A nanobody against a Daviesbacteria peptidase A2 domain

An aspartate on a short helix, flanked by hydrophobic side chains, marked the site on the target, a peptidase A2 domain-containing protein from Candidatus Daviesbacteria. The binder was a nanobody, and all structures and binding effects described here came from computation, not experiment.

Target sequence: MNFPYTNLPGVPKDTKRPLVPVKFIHKNKNTLPILCLIDSGADYSYLAFDIAVFLGISLKNIKPQKSFGINGSSFICFPSKIDIELGGCKLSIPVHFSNQLSTAFPCILGQEDFFSKARIIFERYKWNLDIKIK

Starting nanobody: QVQLQESGGGLVQPGGSLTLSCAASGYTENIFAMGWFRQAPGKENEGVAAIRVYTGITTYADSVKGRFTISRDNAKDTVYLRMNSLKPEDTAIYYCASKPFFATVGGGFDYWGQGTQVTVSS

Computed backbone of the complex, before any changes:
């Protein structure tokens, strides 16, 4: 599946990033596609709390965990699991809900377990991203 | 598919206060954030304040922090900008804008109101 790099939402400067449209599914409710950053530098996939609120996912009974940001600082997140649809492919991935995502990044797909379930080719020189789900 | 209607602009003396309102209608489920932008004559638009609809998380421009407060009435899909300690440099057309939750268009604030004038002068 080929995805063009797209403009970063909510950023005043025109900046293209490897963003892919992803549907999030919980029970009998789903989102329309949300742009998610494909981030090889992220240990986990991170979702904004706004997605949990939209889907009716309660975080009350989830044990919070410490996670580490891109600059080595720590933050609190809520480990969970969610069903997604990307390019017509359905899969279940672990995610960490966090309030530390900027308005520009409601979703980051990272190493555990998005990258382990896909072949990902970044062709930045032509603004393209090729993803094949295993 | 989202419409935005501003109100509450006007003329005020320096040090005065105004509250702007922005009512959203249509497919309001798709609103991730609502915010205020302003444009003075001959200037580019600048962001003033924003609120994330589902969480209530707010952001402010440095120039207005401590003077302006953004809030939302979730039951009415309405956002307010309370502006205190107004200065002549706050004179501008203020636009309400919304950022979509879902990937329906490019990366910015996609829906805009018509604007409301705020004038701060003695």
């Amino acid at each position: 599946m080929n995805f063009p790099y797209t403009n970063l939402p909510g950023v005043p400067k025109d900046t293209k990033r490897p963003l892919v449209p992803v549907k999030f599914i919980h029970k009998n409710k789903n989102t329309l596609p949300i742009l998610c950053l494909i981030d090889s530098g992220a240990d986990y996939s991170y979702l904004a709390f706004d997605i949990a609120v939209f889907l009716g996912i309660s975080l009350k009974n989830i044990k919070p965990q410490k996670s580490f940001g891109i600059n080595g600082s720590s933050f609190i997140c809520f480990p969970s699991k969610i069903d997604i649809e990307l390019g017509g492919c359905k899969l279940s991935i672990p995610v960490h809900f966090s309030n530390q995502l900027s308005t520009a990044f409601p979703c980051i797909l990272g190493q555990e377990d998005f990258f382990s379930k896909a072949r990902i080719i970044f062709e930045r020189y032509k603004w393209n991203l090729d993803i094949k789900i295993k | 598919q989202v419409q935005l209607q501003e109100s509450g602009g006007g003329l005020v003396q320096p040090g005065g206060s105004l509250t702007l309102s922005c009512a959203a209608s249509g497919y309001t489920e798709n609103i991730f954030a609502m915010g205020w932008f302003r444009q003075a004559p001959g200037k580019e638009n600048e962001g003033v304040a924003a609120i994330r609809v589902y969480t209530g998380i707010t952001t402010y421009a440095d120039s207005v922090k401590g003077r302006f407060t953004i809030s939302r009435d979730n039951a009415k899909d309405t956002v307010y900008l309370r502006m205190n300690s107004l200065k002549p440099e706050d004179t501008a057309i203020y636009y309400c804008a919304s950022k979509p939750f879902f990937a329906t268009v490019g990366g910015g604030f996609d829906y805009w109101g018509q604007g409301t004038q705020v004038t701060v002068s003695s």

Residues are numbered sequentially along each chain, not by an antibody scheme. At the start, that aspartate, target D50, met all three binding loops of the nanobody: F32 in CDR1, R52, Y54 and T55 in CDR2, and F101 in CDR3. Each round mutated the best design so far.

1. With F101I in CDR3, the nanobody was predicted to bind more weakly, and F101 stayed. The phenyl ring had rested against target I34, D50, I51 and F54, whereas the variant could not be placed reliably. Isoleucine is also hydrophobic, so the ring's size and flat shape probably mattered.

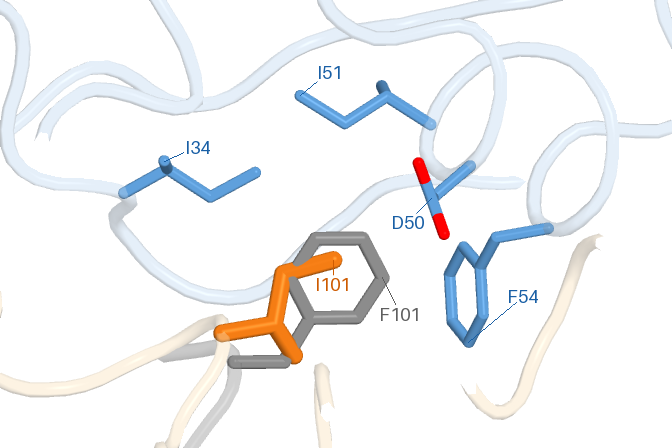
F101I beside target I34, D50, I51 and F54, with the old side chain gray, the new one orange and target residues blue. Dashes in these pictures mark polar contacts in a single prediction; the description keeps to bonds found in a majority of the models.

2. A33V in CDR1 increased predicted affinity and was carried forward. Alanine had made no lasting contact, but valine reached target T103, its two extra methyl groups plausibly filling a gap. Binder R52 also settled against T103 and moved its hydrogen bond from the backbone of target L101 to that of N99, while binder F101 lost touch with target I34.

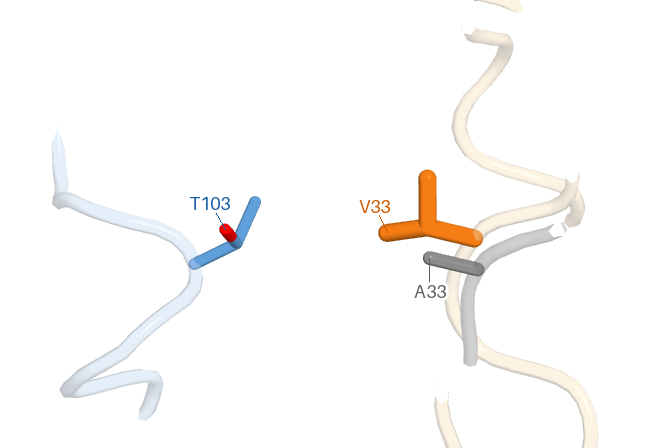
A33V beside target T103.

3. F101Y sharply decreased predicted affinity and was discarded. Phenylalanine had lain against target D50, I51 and F54, and with tyrosine no dependable complex emerged. The added hydroxyl may have lacked room or a partner in this largely nonpolar patch.

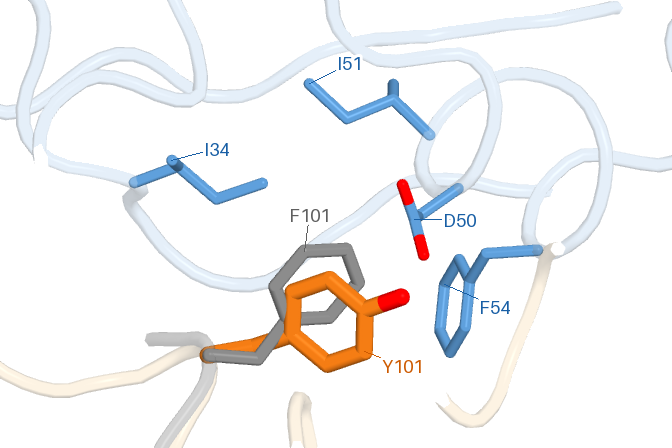
F101Y laid onto the earlier design's pose, with target I34, D50, I51 and F54.

4. The variant carrying R52L in CDR2 with F102D and G108S in CDR3 was predicted to bind far more weakly and was dropped. Its binding geometry was uncertain. Leucine could replace neither the salt bridge from R52 to target D50 nor its hydrogen bond to the N99 backbone. Aspartate put a charge where F102 had covered target T31, L32, I34 and F54, while G108 had only grazed target P9. Either of the first two mutations could explain the loss, but none was tested alone.

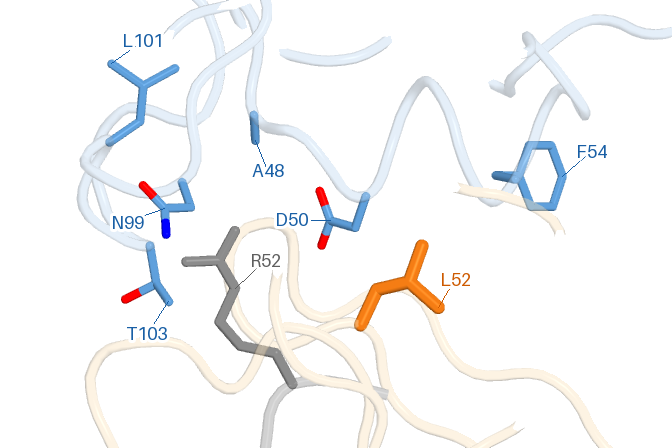
R52L among target A48, D50, F54, N99, L101 and T103.

5. G106P and G107L together raised predicted affinity, and both were kept. The two CDR3 glycines had offered only a glancing contact with target P9. Proline now lay against target L8 and L19, and leucine against target L8, P9 and A104, although binder K99 lost a hydrogen bond to the target T103 backbone. The pair probably helped by burying more nonpolar surface, and perhaps by stiffening the loop.

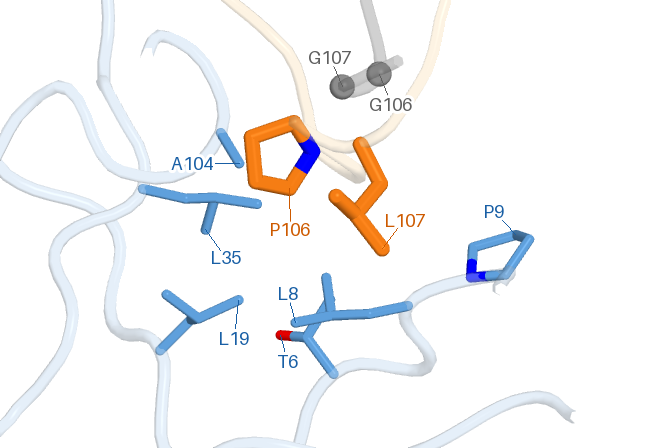
G106P and G107L near target L8, P9, L19 and A104, with the old binder laid onto the new pose.

6. After Y54I in CDR2, predicted affinity fell steeply, so tyrosine remained. It had spanned D50, V53 and F54 on the target helix, and isoleucine reached only the first two. Binder R52 also left target T103 and switched its hydrogen bond back to L101, and binder Y27 parted from target L32. Losing the contact between two aromatic rings was a likely contributor.

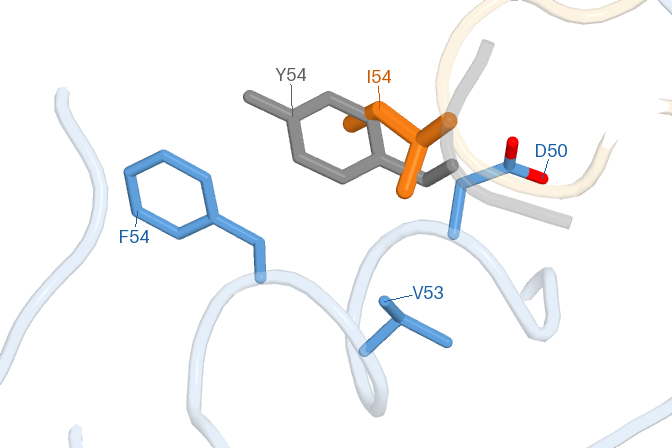
Y54I beside target D50, V53 and F54.

7. V105N in CDR3 left predicted affinity essentially unchanged and was not adopted. Valine had brushed target N7, P9 and L35, and asparagine brushed only P9. A position so loosely engaged apparently accepted either polarity.

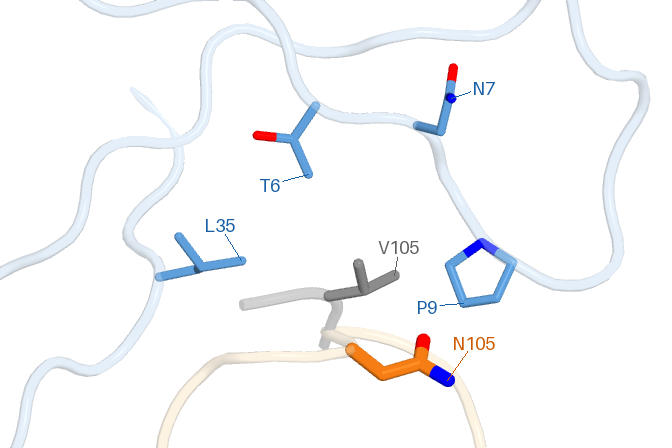
V105N near target T6, N7, P9 and L35.

8. The Y54N variant was predicted to bind much more weakly and was set aside. No trustworthy arrangement with the target was found. A small polar amide presumably could not cover target D50, V53 and F54 as the broad tyrosine ring had.

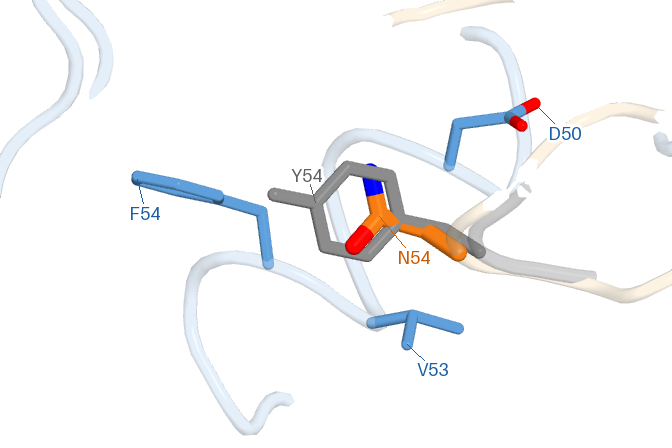
Y54N beside target D50, V53 and F54.

9. With F102W, A103S and V105N in CDR3, the nanobody was predicted to bind more tightly and became the best design so far. Of the target residues that F102 had covered (T31, L32, I34 and F54), tryptophan retained only L32. S103 skimmed target L35 but no longer P33, and N105 skimmed only target P9. Elsewhere, binder Y27 and L107 lost contact with target L32 and P9 respectively, and binder K99 lost a hydrogen bond to target T103. These thinner contacts did not explain the gain. V105N alone had been neutral, but no single mutation could be credited.

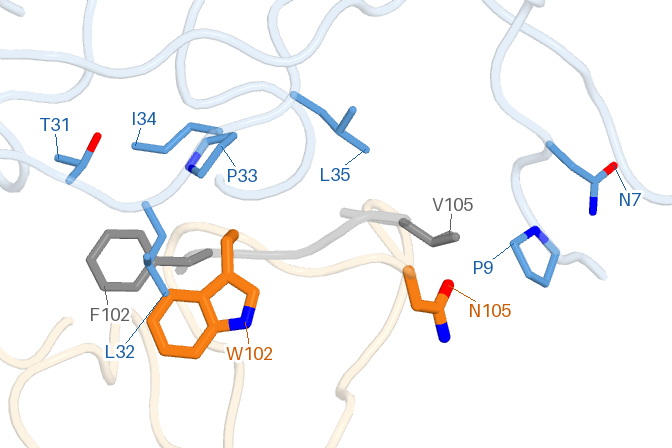
F102W and V105N with target N7, P9 and the stretch from T31 to L35.

10. T104V in CDR3 made no appreciable difference to predicted affinity, and threonine was retained. Neither of these similarly shaped side chains held a contact with the target, which probably explained why exchanging a hydroxyl for a methyl mattered so little.

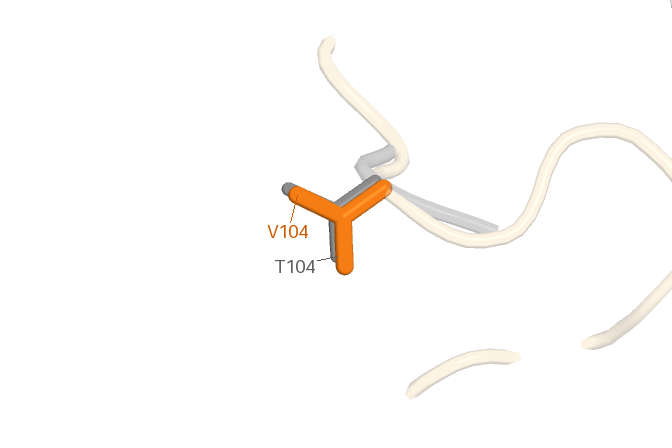
T104V, with no target residue close enough to be drawn.

11. Pairing F32T in CDR1 with I57F in CDR2 greatly decreased predicted affinity, and neither was kept. F32 had bridged target D50, T103 and P106, and I57 had leaned on target N99. The variant had no well-defined placement. Removing the first ring may have left a hollow, or adding the second may have caused crowding.

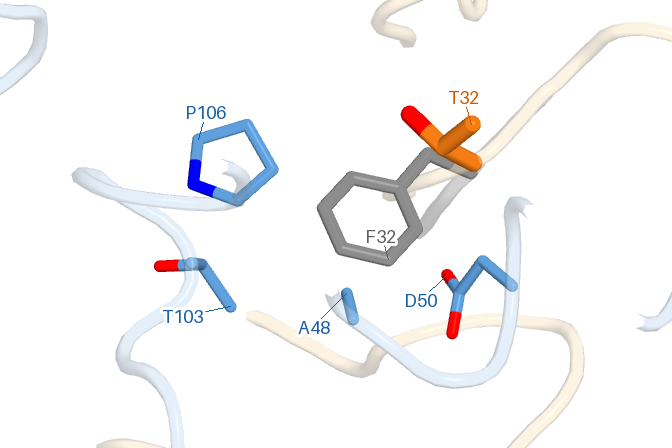
F32T among target A48, D50, T103 and P106.

12. Y54H with T55S gave a nanobody predicted to bind far more weakly, and both were rejected. Histidine still touched target D50, V53 and F54. Serine hydrogen-bonded to target D50 as threonine had and added a backbone hydrogen bond, but lost threonine's packing against target F49 and D50. Binder R52 gained packing against D50 and traded the target N99 backbone for that of L101. The smaller, more polar ring or the missing methyl may have cost more than the extra hydrogen bond returned.

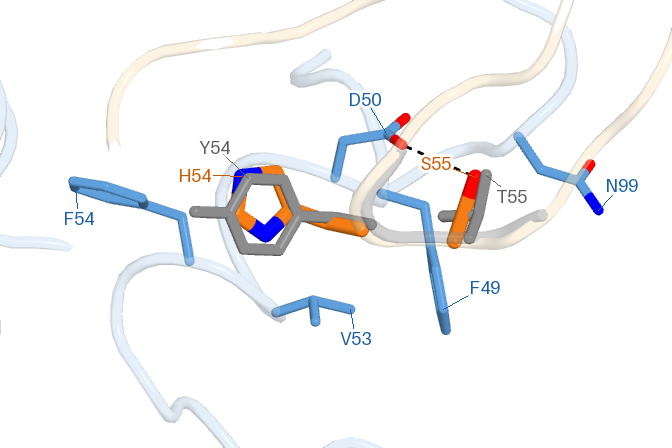
Y54H and T55S with target F49, D50, V53, F54 and N99.

13. Predicted affinity dropped markedly with F32Q, so F32 stayed. Its contacts with target D50, T103 and P106 gave way to a complex too uncertain to interpret. This mutation isolated the position, suggesting that the space between the target's helix and loop suited a rigid nonpolar ring better than a flexible amide.

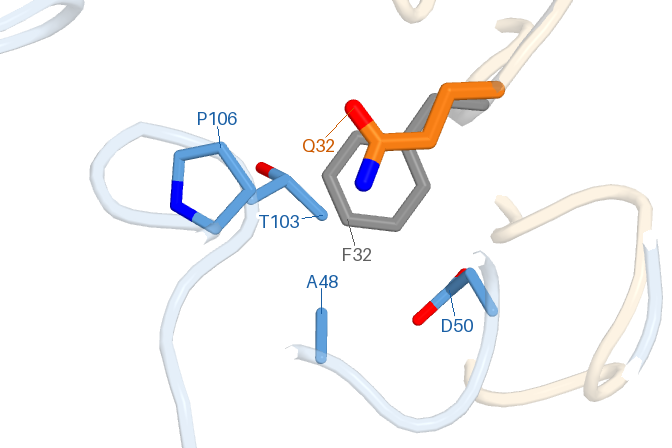
F32Q among target A48, D50, T103 and P106.

14. N30G in CDR1 was predicted to tighten binding and was carried forward. Asparagine and glycine both made only marginal contact with target F54, so the contacts offered no explanation. Glycine may have allowed a more favorable backbone turn.

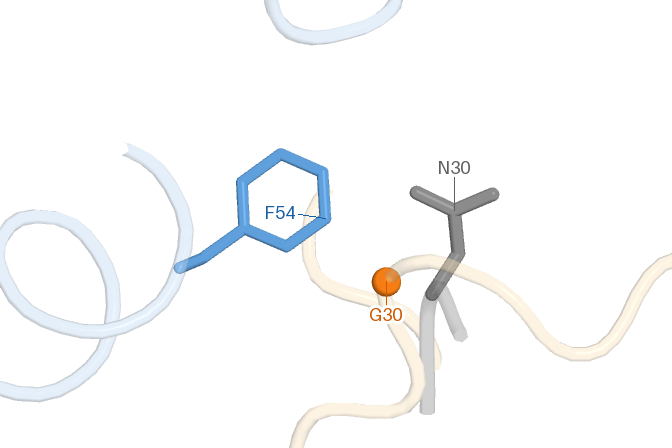
N30G near target F54.

15. Y54L combined with L107I decreased predicted affinity, leaving the best design so far unchanged. Leucine kept tyrosine's contacts with target V53 and F54 but not D50. In CDR3, isoleucine held target L8 and added P9, while binder P106 reached target T6. Given the earlier mutations of Y54, losing tyrosine was the likelier cause, though the two effects were not separated.

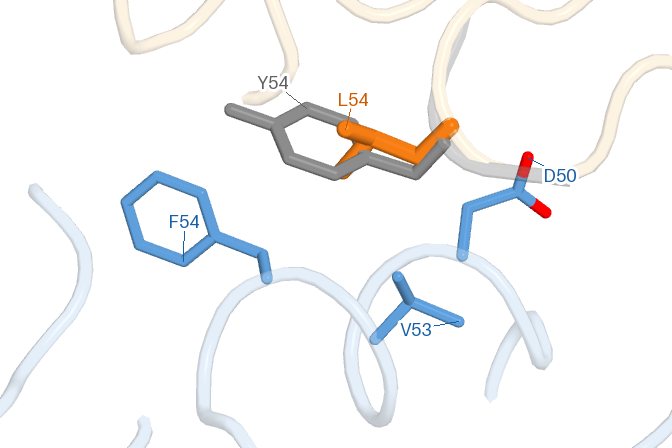
Y54L beside target D50, V53 and F54.

16. With K99L in CDR3, the design was predicted to bind much more weakly, and lysine was kept. It had only grazed target T103 and A104, and leucine grazed T103 alone. Further away, binder E29 lost target F54, binder P106 lost target L8, and binder R52 gained a hydrogen bond to the target L101 backbone. The direct contacts hardly accounted for so large a decrease, and lysine may instead have supported the shape of the loops.

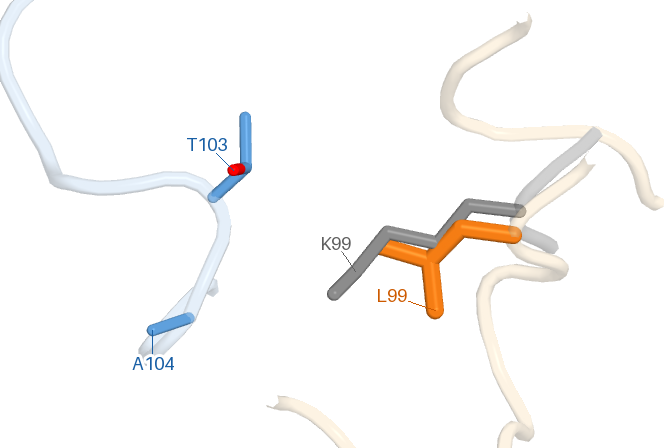
K99L near target T103 and A104.

The best design overall came from round 14. It carried N30G, A33V, F102W, A103S, V105N, G106P and G107L, and was predicted to bind far more tightly than the starting nanobody.

Final nanobody: QVQLQESGGGLVQPGGSLTLSCAASGYTEGIFVMGWFRQAPGKENEGVAAIRVYTGITTYADSVKGRFTISRDNAKDTVYLRMNSLKPEDTAIYYCASKPFWSTNPLGFDYWGQGTQVTVSS

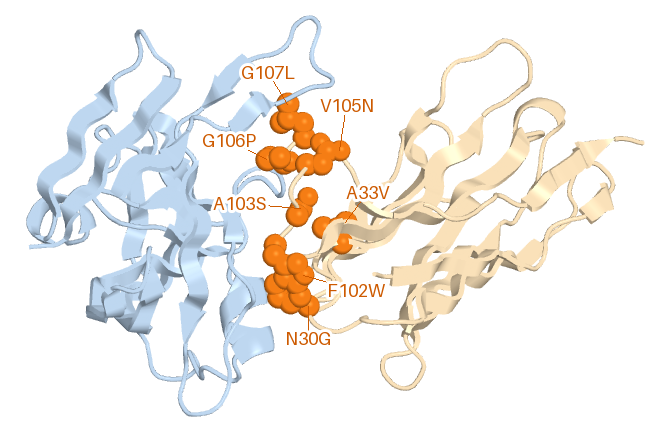
The final complex, with the target pale blue, the binder pale orange and side chains that differ from the start as orange spheres.

The predictions favored a binder that met target D50 with a salt bridge from R52 and a hydrogen bond from T55, and enclosed it with the aromatic rings of F32, Y54 and F101. Around this core they favored nonpolar side chains: binder V33 against target T103, and the binder pair P106 and L107 against target L8. Binder position 102 suited a large aromatic, with tryptophan covering target T31, L32 and F54 in the final model. Glycine at binder position 30 and lysine at 99 were preferred despite scant contact, while 104 and 105 tolerated the changes of polarity tried. The predictions argued against replacing the core rings with aliphatic or smaller polar side chains, adding even a hydroxyl to F101, or assuming that a residue with little target contact was free to change.